# A nanobody interface with a DUF1659 domain

The starting design is a 120-residue nanobody that sits across strand, loop and helical elements of its target, a DUF1659 domain-containing protein from Bacillota. All structures here are computed, and every gain or loss in binding is a prediction rather than an experimental result.

Target sequence, possibly a single domain of the protein: MSTYTLRRSCRLIDERKNKLDVEYFLIEEFSLKEQCKTYGIKVETRENGKLTDTCSVSDVSVKQDEAIYILEKMADYEVTAVTARDVIEDMAL

Starting nanobody sequence: DVQLVESGGGLVQAGGSLGLSCAASGTRFGPLRMGWYRQAPGKQREMVATSIGGGPPYYADSAKGRFTISRDNAKNTVYLQMNSLKPEDTAVYYCNYAERIEPGVGLIYWGQGTQVTVSS

This is the structural model for those sequences.
């Protein structure tokens, strides 16, 4: 069973008033591989309300505060779903 | 007020190299995220390379090992060096510039694009 909690969001607006919305979720689940509760990150990108991209990365950390730190940095830099996996993998190493 | 001007596109044979640049003017908050996207005829625009803050750059799989993004913050300019070009790299290349104006709210800008054509 996985729990998804919206932690951050951002909205980018271009000159033609098109909207790019990004939402960042903390994933909480029991990992059979790690034999404990682990925390992951999900990123959803919407263009003018339509979901266009999503990225889910499970088991980013066994520490909640570490996963939240990564998530918040991604939000601060407005990382979108298309690059999210690479960014998460870089920061978790 | 913000303007992005791409340059450096052109026709090149397969296996060749090309350097793109994009100069940003009129910015208010400095670059948060700059990058390169491309759109081939009949296809959706796709990310090619992204430069985020002071961290390492990120690339699409199709670009890894062949393309290099760099930036000159003093000139508000981002570059894309493209090596080992293939016909499938043919597209209009757009630079992209994002800035944050407050927590959770930002502005995004797109250039007009520069054509890259790779002949076989």

Residues are numbered sequentially along each chain, without an antibody numbering scheme. CDR3 runs alongside a target strand, making backbone hydrogen bonds from G104 to target R11, from G106 to R11 and I13, and from I108 to I13. The I108 side chain rests on target L12 and D14, while R100 bonds to the backbone of target D76.

In CDR1, L32 lies against target Y77 and E78, and R33 bonds to the E78 backbone. In CDR2, I52 meets target Y77, and Y58 covers the helical target residues D86, V87 and D90, hydrogen-bonding to D90. Framework residue M47 touches target V82.

Each round mutates the template, the best design so far, and is compared with it.

## The CDR3 tip and the target helix

Round 1 introduces V105D, and predicted affinity falls steeply. The template's valine only grazes target R11 and E78, and the aspartate variant cannot be placed on the target with confidence. An acid might pair with R11, but it would also lie near the negative E78 and could disturb the loop between G104 and G106, which both bond to the target strand.

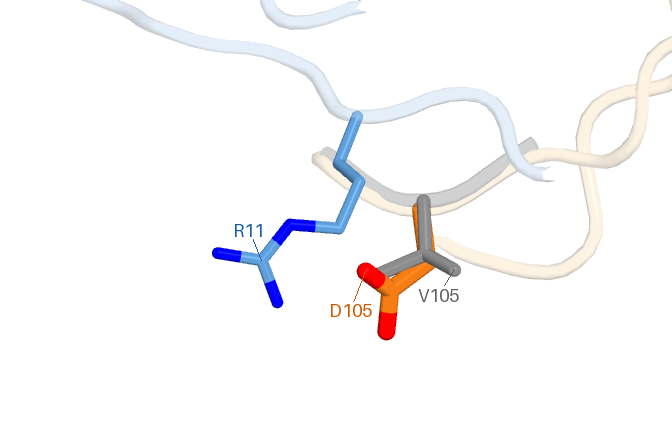
V105D beside target R11, with the old side chain in gray, the new one in orange and the target in blue. In every panel, a dashed line is a polar contact in that particular model; some don't hold up in repeat predictions, and the text doesn't count them.

Y58V+Y109F, in round 2, is predicted to destabilize the complex severely. No reliable binding mode emerges. Valine has neither the reach of Y58 across target D86, V87 and D90 nor its hydroxyl, whereas nanobody Y109 has no stable target contact in this template. That makes position 58 the likelier cause, although the pair does not separate them.

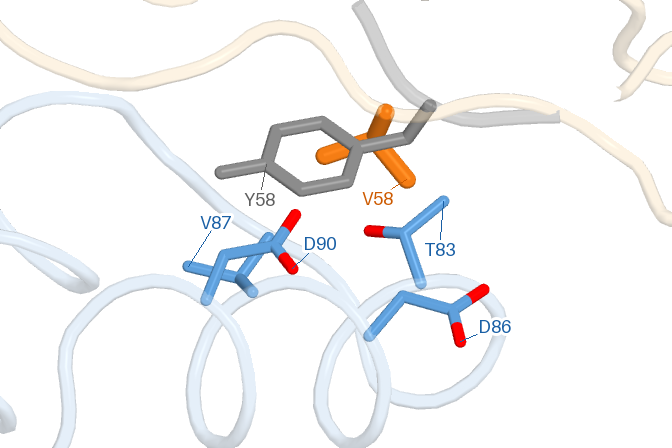
Y58V with target T83, D86, V87 and D90.

Round 3 tests Y58F alone, which ranks far lower than the template. Phenylalanine keeps the ring and lacks only the hydroxyl that bonds to target D90, yet the placement of the nanobody again becomes uncertain. The hydroxyl may therefore help fix CDR2 on the helix.

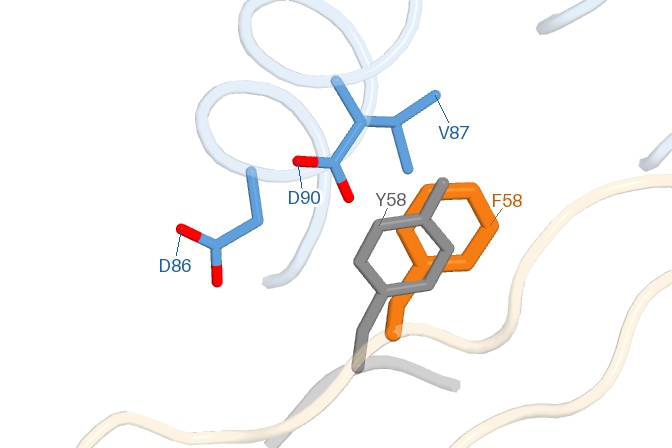
Y58F with target D86, V87 and D90.

## CDR1, CDR2 and their partners

With L32I in round 4, predicted affinity rises. Isoleucine lies against target Y77 and E78 just as leucine does, so the contacts do not account for the gain. Branching closer to the backbone may steady CDR1 or fit this surface more snugly. L32I enters the template.

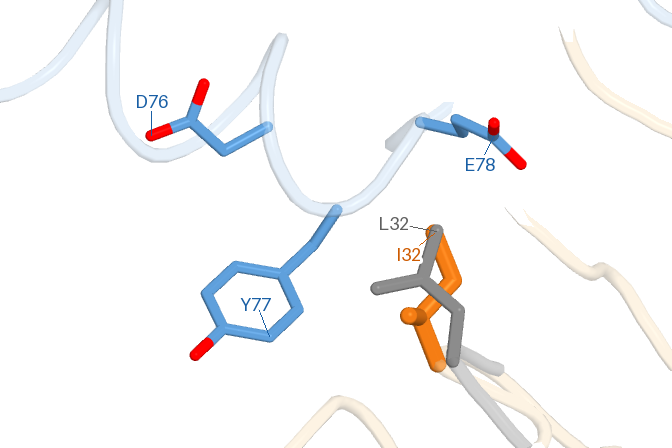
L32I with target D76, Y77 and E78.

Round 5 applies Y58F to the updated template, and the modelled interaction gets weaker. This time the complex can be inspected: the ring stays on target V87 and D90 and reaches M91, but loses D86 and the hydrogen bond to D90. Elsewhere, nanobody R33 gains a bond to the target Y77 backbone, while nanobody D61 comes close to the like-charged target D86. Without the hydroxyl, the ring appears to slide along the helix.

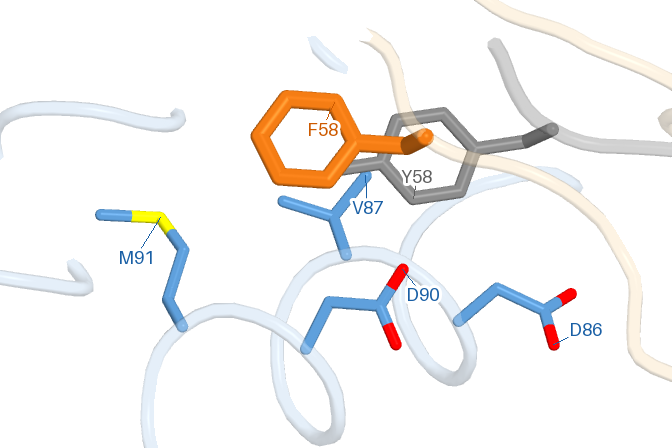
Y58F with target D86, V87, D90 and M91.

## CDR3 along the strand and CDR1 at the loop

Round 6 combines E99D+V105T, and predicted affinity decreases sharply. Nanobody E99 only brushes target E78, and V105 is similarly marginal to R11 and E78, yet the variant has no dependable placement. Both mutations may alter the shape of CDR3, and neither can be blamed alone. Together with round 1, the result suggests that polar side chains suit position 105 poorly.

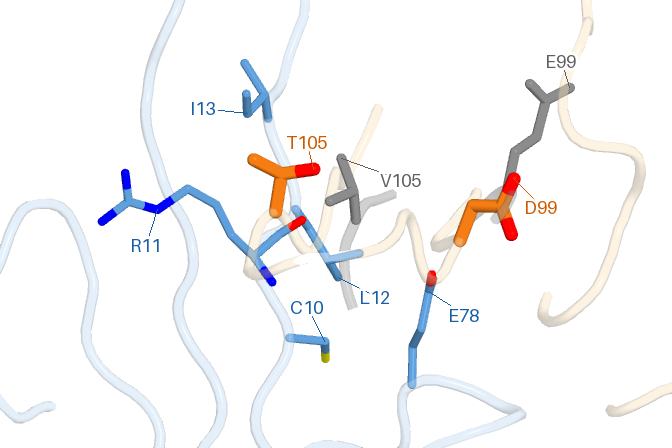
E99D+V105T, overlaid on the template's pose, with target C10, R11, L12, I13 and E78.

The I108D variant of round 7 ranks lower. Aspartate keeps the backbone bond to target I13 and the contact with L12, but no longer rests on D14. A short, charged side chain is probably a poor partner for a leucine and a neighbouring acid. A new contact between nanobody T50 and target T83 does not make up the difference.

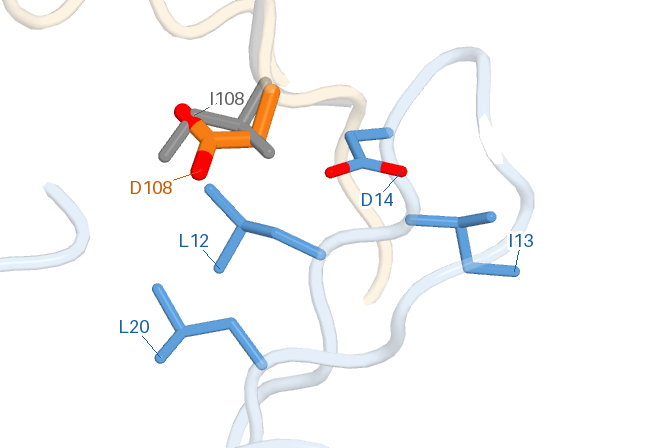
I108D with target L12, I13, D14 and L20.

In round 8, R33Q+L107R is predicted to stabilize the complex. Where R33 bonds to the backbone of target E78, glutamine bonds to the backbone of both Y77 and E78, a task suited to its compact amide. Position 107 only skims target L12 and I13, whether leucine or arginine. The visible change is thus at 33, but the gain belongs to the pair, and both mutations are carried forward.

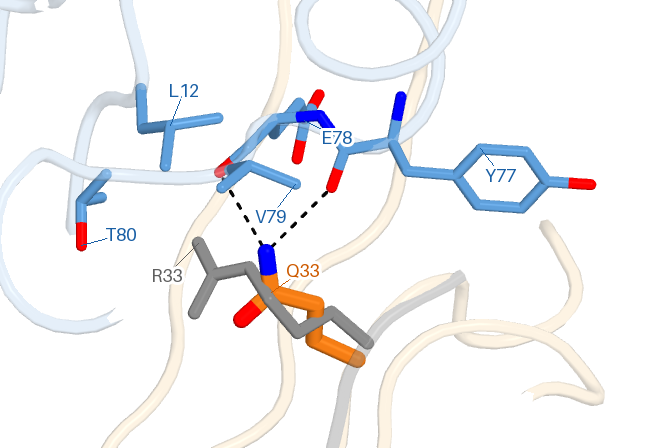
R33Q with target L12, Y77, E78, V79 and T80.

G106S follows in round 9, and predicted affinity falls. Serine preserves the backbone bonds to target R11 and I13, and even adds contact with L12 and a hydrogen bond to E78. Extra contacts need not mean a better complex: glycine may allow a backbone conformation, or a close approach to the strand, that any side chain strains.

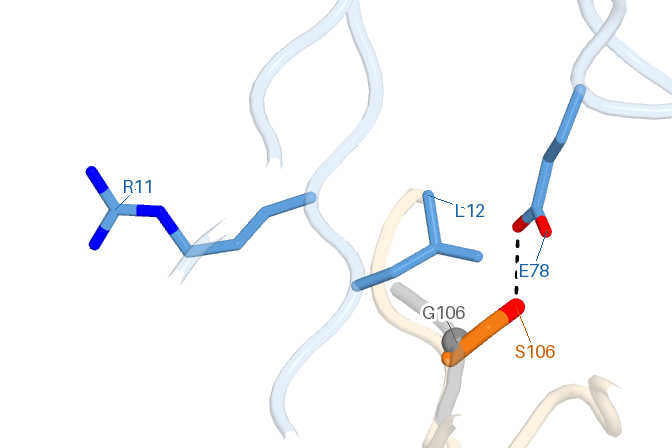
G106S with target R11, L12 and E78.

Round 10 makes I108V, and the modelled interaction gets much weaker. Valine is just one carbon short of the isoleucine that spans target L12 and D14, but the model finds no convincing arrangement of the complex. Both replacements at 108 are smaller than isoleucine, which suggests that its reach matters. Why valine causes a larger drop than aspartate, tested on an earlier template, is unexplained.

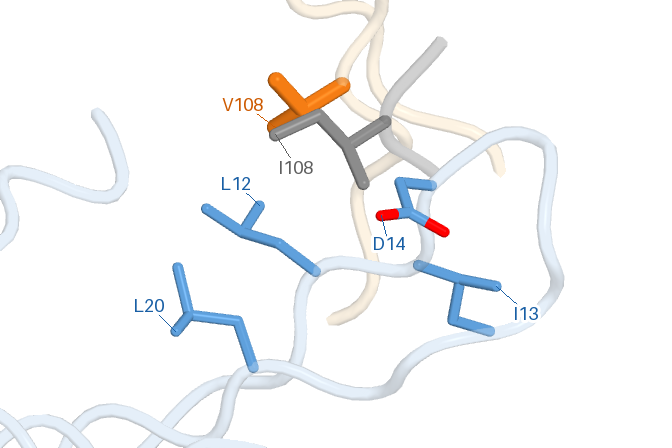
I108V with target L12, I13, D14 and L20.

## CDR2 and the CDR3 backbone

With G54D in round 11, predicted affinity is essentially unchanged. Neither glycine nor aspartate makes a lasting target contact, so this part of CDR2 apparently has room for a charge but gains nothing from it. The template keeps glycine.

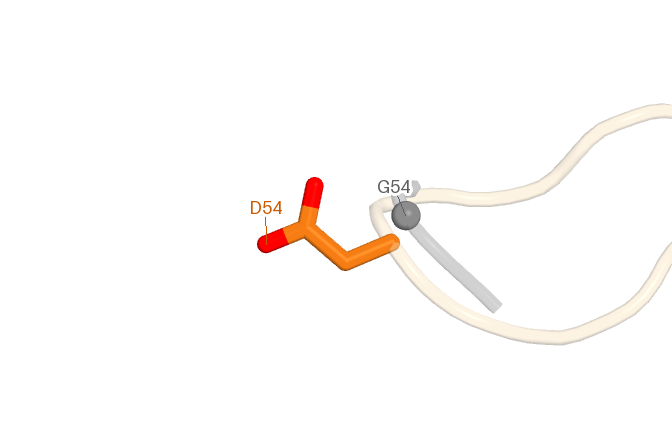
G54D, with no target residue near enough to be drawn.

Y58I, in round 12, is predicted to destabilize the complex strongly. In the template, tyrosine lies on target D86 and V87 and bonds to D90; with isoleucine, the binding mode is unresolved. Hydrophobic bulk alone seems insufficient on a helix face that mixes a valine with acidic residues.

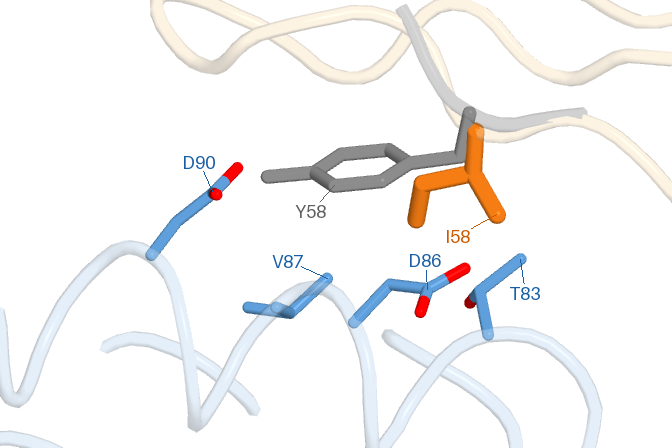
Y58I, overlaid on the template's pose, with target T83, D86, V87 and D90.

Round 13 joins A98V+G106S, and predicted affinity decreases. Nanobody A98 hardly reaches target E78, whereas valine settles against L12. Serine again keeps the backbone bonds to target R11 and I13 and adds a bond to E78. Since G106S ranks lower by itself, it may explain this loss too, and A98V does not rescue it.

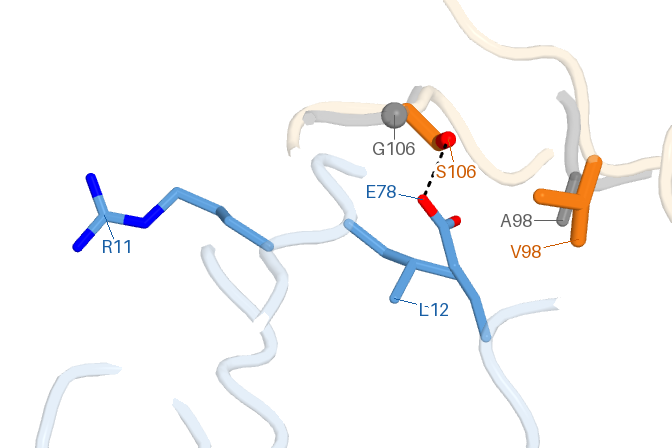
A98V+G106S with target R11, L12 and E78.

Round 14 returns to Y58F, and the variant ranks far lower. The group that bonds to target D90 is missing, and no trustworthy placement is found. The gains from the mutations at 32, 33 and 107 evidently do not make the hydroxyl dispensable.

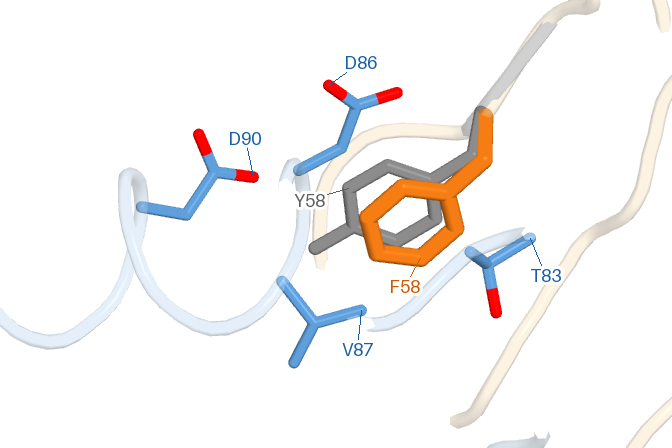
Y58F, overlaid on the template's pose, with target T83, D86, V87 and D90.

For I52Y+Y58F in round 15, predicted affinity falls markedly. Tyrosine at 52 retains the contacts of isoleucine with target Y77 and V79, extends to V87 and bonds to T83, and nanobody M47 also gains contact with T83. F58 covers target D86, V87 and D90 but lacks the hydrogen bond. A hydroxyl supplied elsewhere does not appear to replace the one at 58, though the effect of I52Y alone remains unknown.

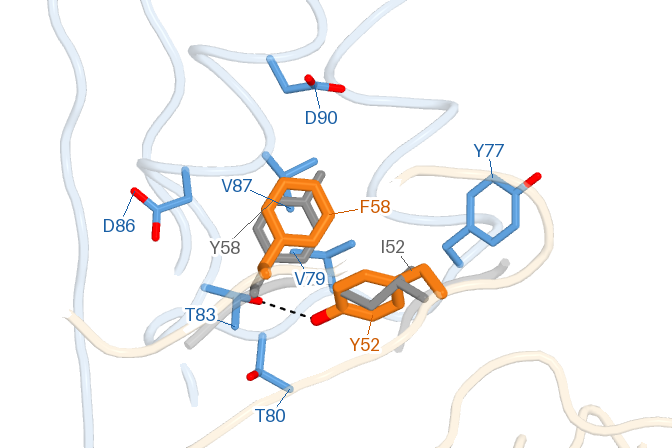
I52Y+Y58F with target Y77, V79, T80, T83, D86, V87 and D90.

## The flanks of the interface

Round 16 introduces P56M, and predicted affinity increases. Proline presses against target D90, while methionine scarcely touches it, so added contact is not the explanation. Removing the rigid proline may relax CDR2 or leave D90 better placed for nanobody Y58. P56M joins the template.

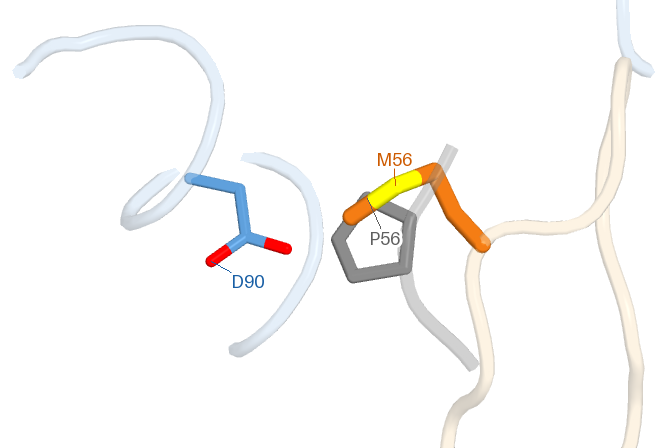
P56M with target D90.

With Y109R in round 17, the modelled interaction gets far weaker. In this template, nanobody Y109 rests on target E15. Arginine does too, but forms no salt bridge despite its opposite charge. The contacts leave the size of the loss unexplained; the aromatic ring may support the base of CDR3 in a way that a flexible chain cannot.

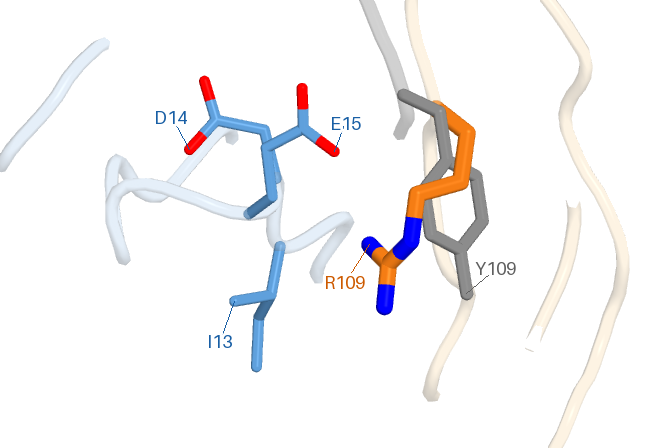
Y109R with target I13, D14 and E15.

Round 18 tests Y109F, which is predicted to destabilize the complex. The contact with target E15 dwindles to a light touch. The loss is milder than with arginine, suggesting that the ring supplies part of the benefit of tyrosine and the hydroxyl the rest.

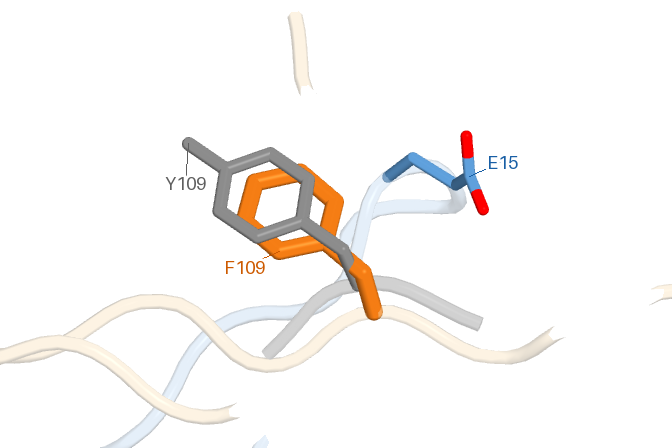
Y109F with target E15.

## The assembled interface

The best design overall is the round 16 variant, L32I+R33Q+P56M+L107R. It ranks far higher than the starting nanobody, although its interface is predicted with only moderate confidence. It retains the backbone pairing of CDR3, and its R100 makes a salt bridge as well as a backbone bond with target D76.

Final nanobody sequence: DVQLVESGGGLVQAGGSLGLSCAASGTRFGPIQMGWYRQAPGKQREMVATSIGGGMPYYADSAKGRFTISRDNAKNTVYLQMNSLKPEDTAVYYCNYAERIEPGVGRIYWGQGTQVTVSS

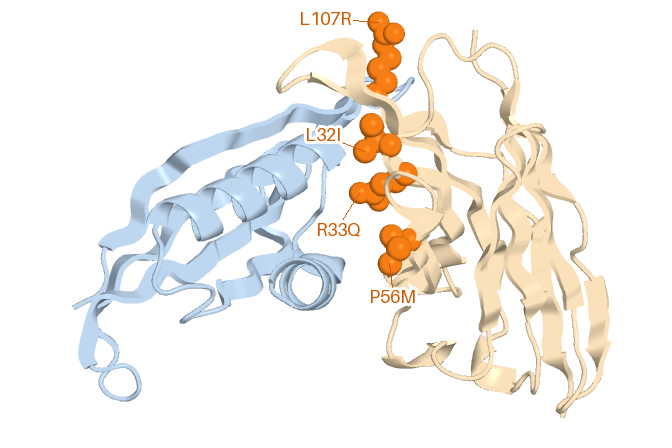
The final complex, with the target in pale blue, the nanobody in pale orange and the side chains that differ from the start as orange spheres.

## What this target wants from a binder

On the target helix, the predictions favor tyrosine at nanobody position 58, with a ring to cover D86 and V87 and a hydroxyl for D90. Every variant that replaces it ranks lower. Nearby, methionine is preferred to proline at 56, and position 54 tolerates aspartate.

Along the target strand from R11 to I13, they favor backbone pairing through nanobody G104, G106 and I108. Position 106 does best as glycine, 108 as a full-length hydrophobic isoleucine, 105 as nonpolar valine, and 109 as tyrosine beside target E15.

At target Y77 and E78, they favor isoleucine at nanobody position 32 and a backbone-bonding glutamine at 33, the latter tested only together with arginine at 107. Nanobody M47, I52 and R100 complete the interface, though none is tested alone.

The predictions argue against removing the hydroxyl at 58 or 109, shortening 108, and placing aspartate at 105 or 108. They also caution against trusting an extra contact or a complementary charge on sight, since serine at 106 and arginine at 109 both lower predicted affinity.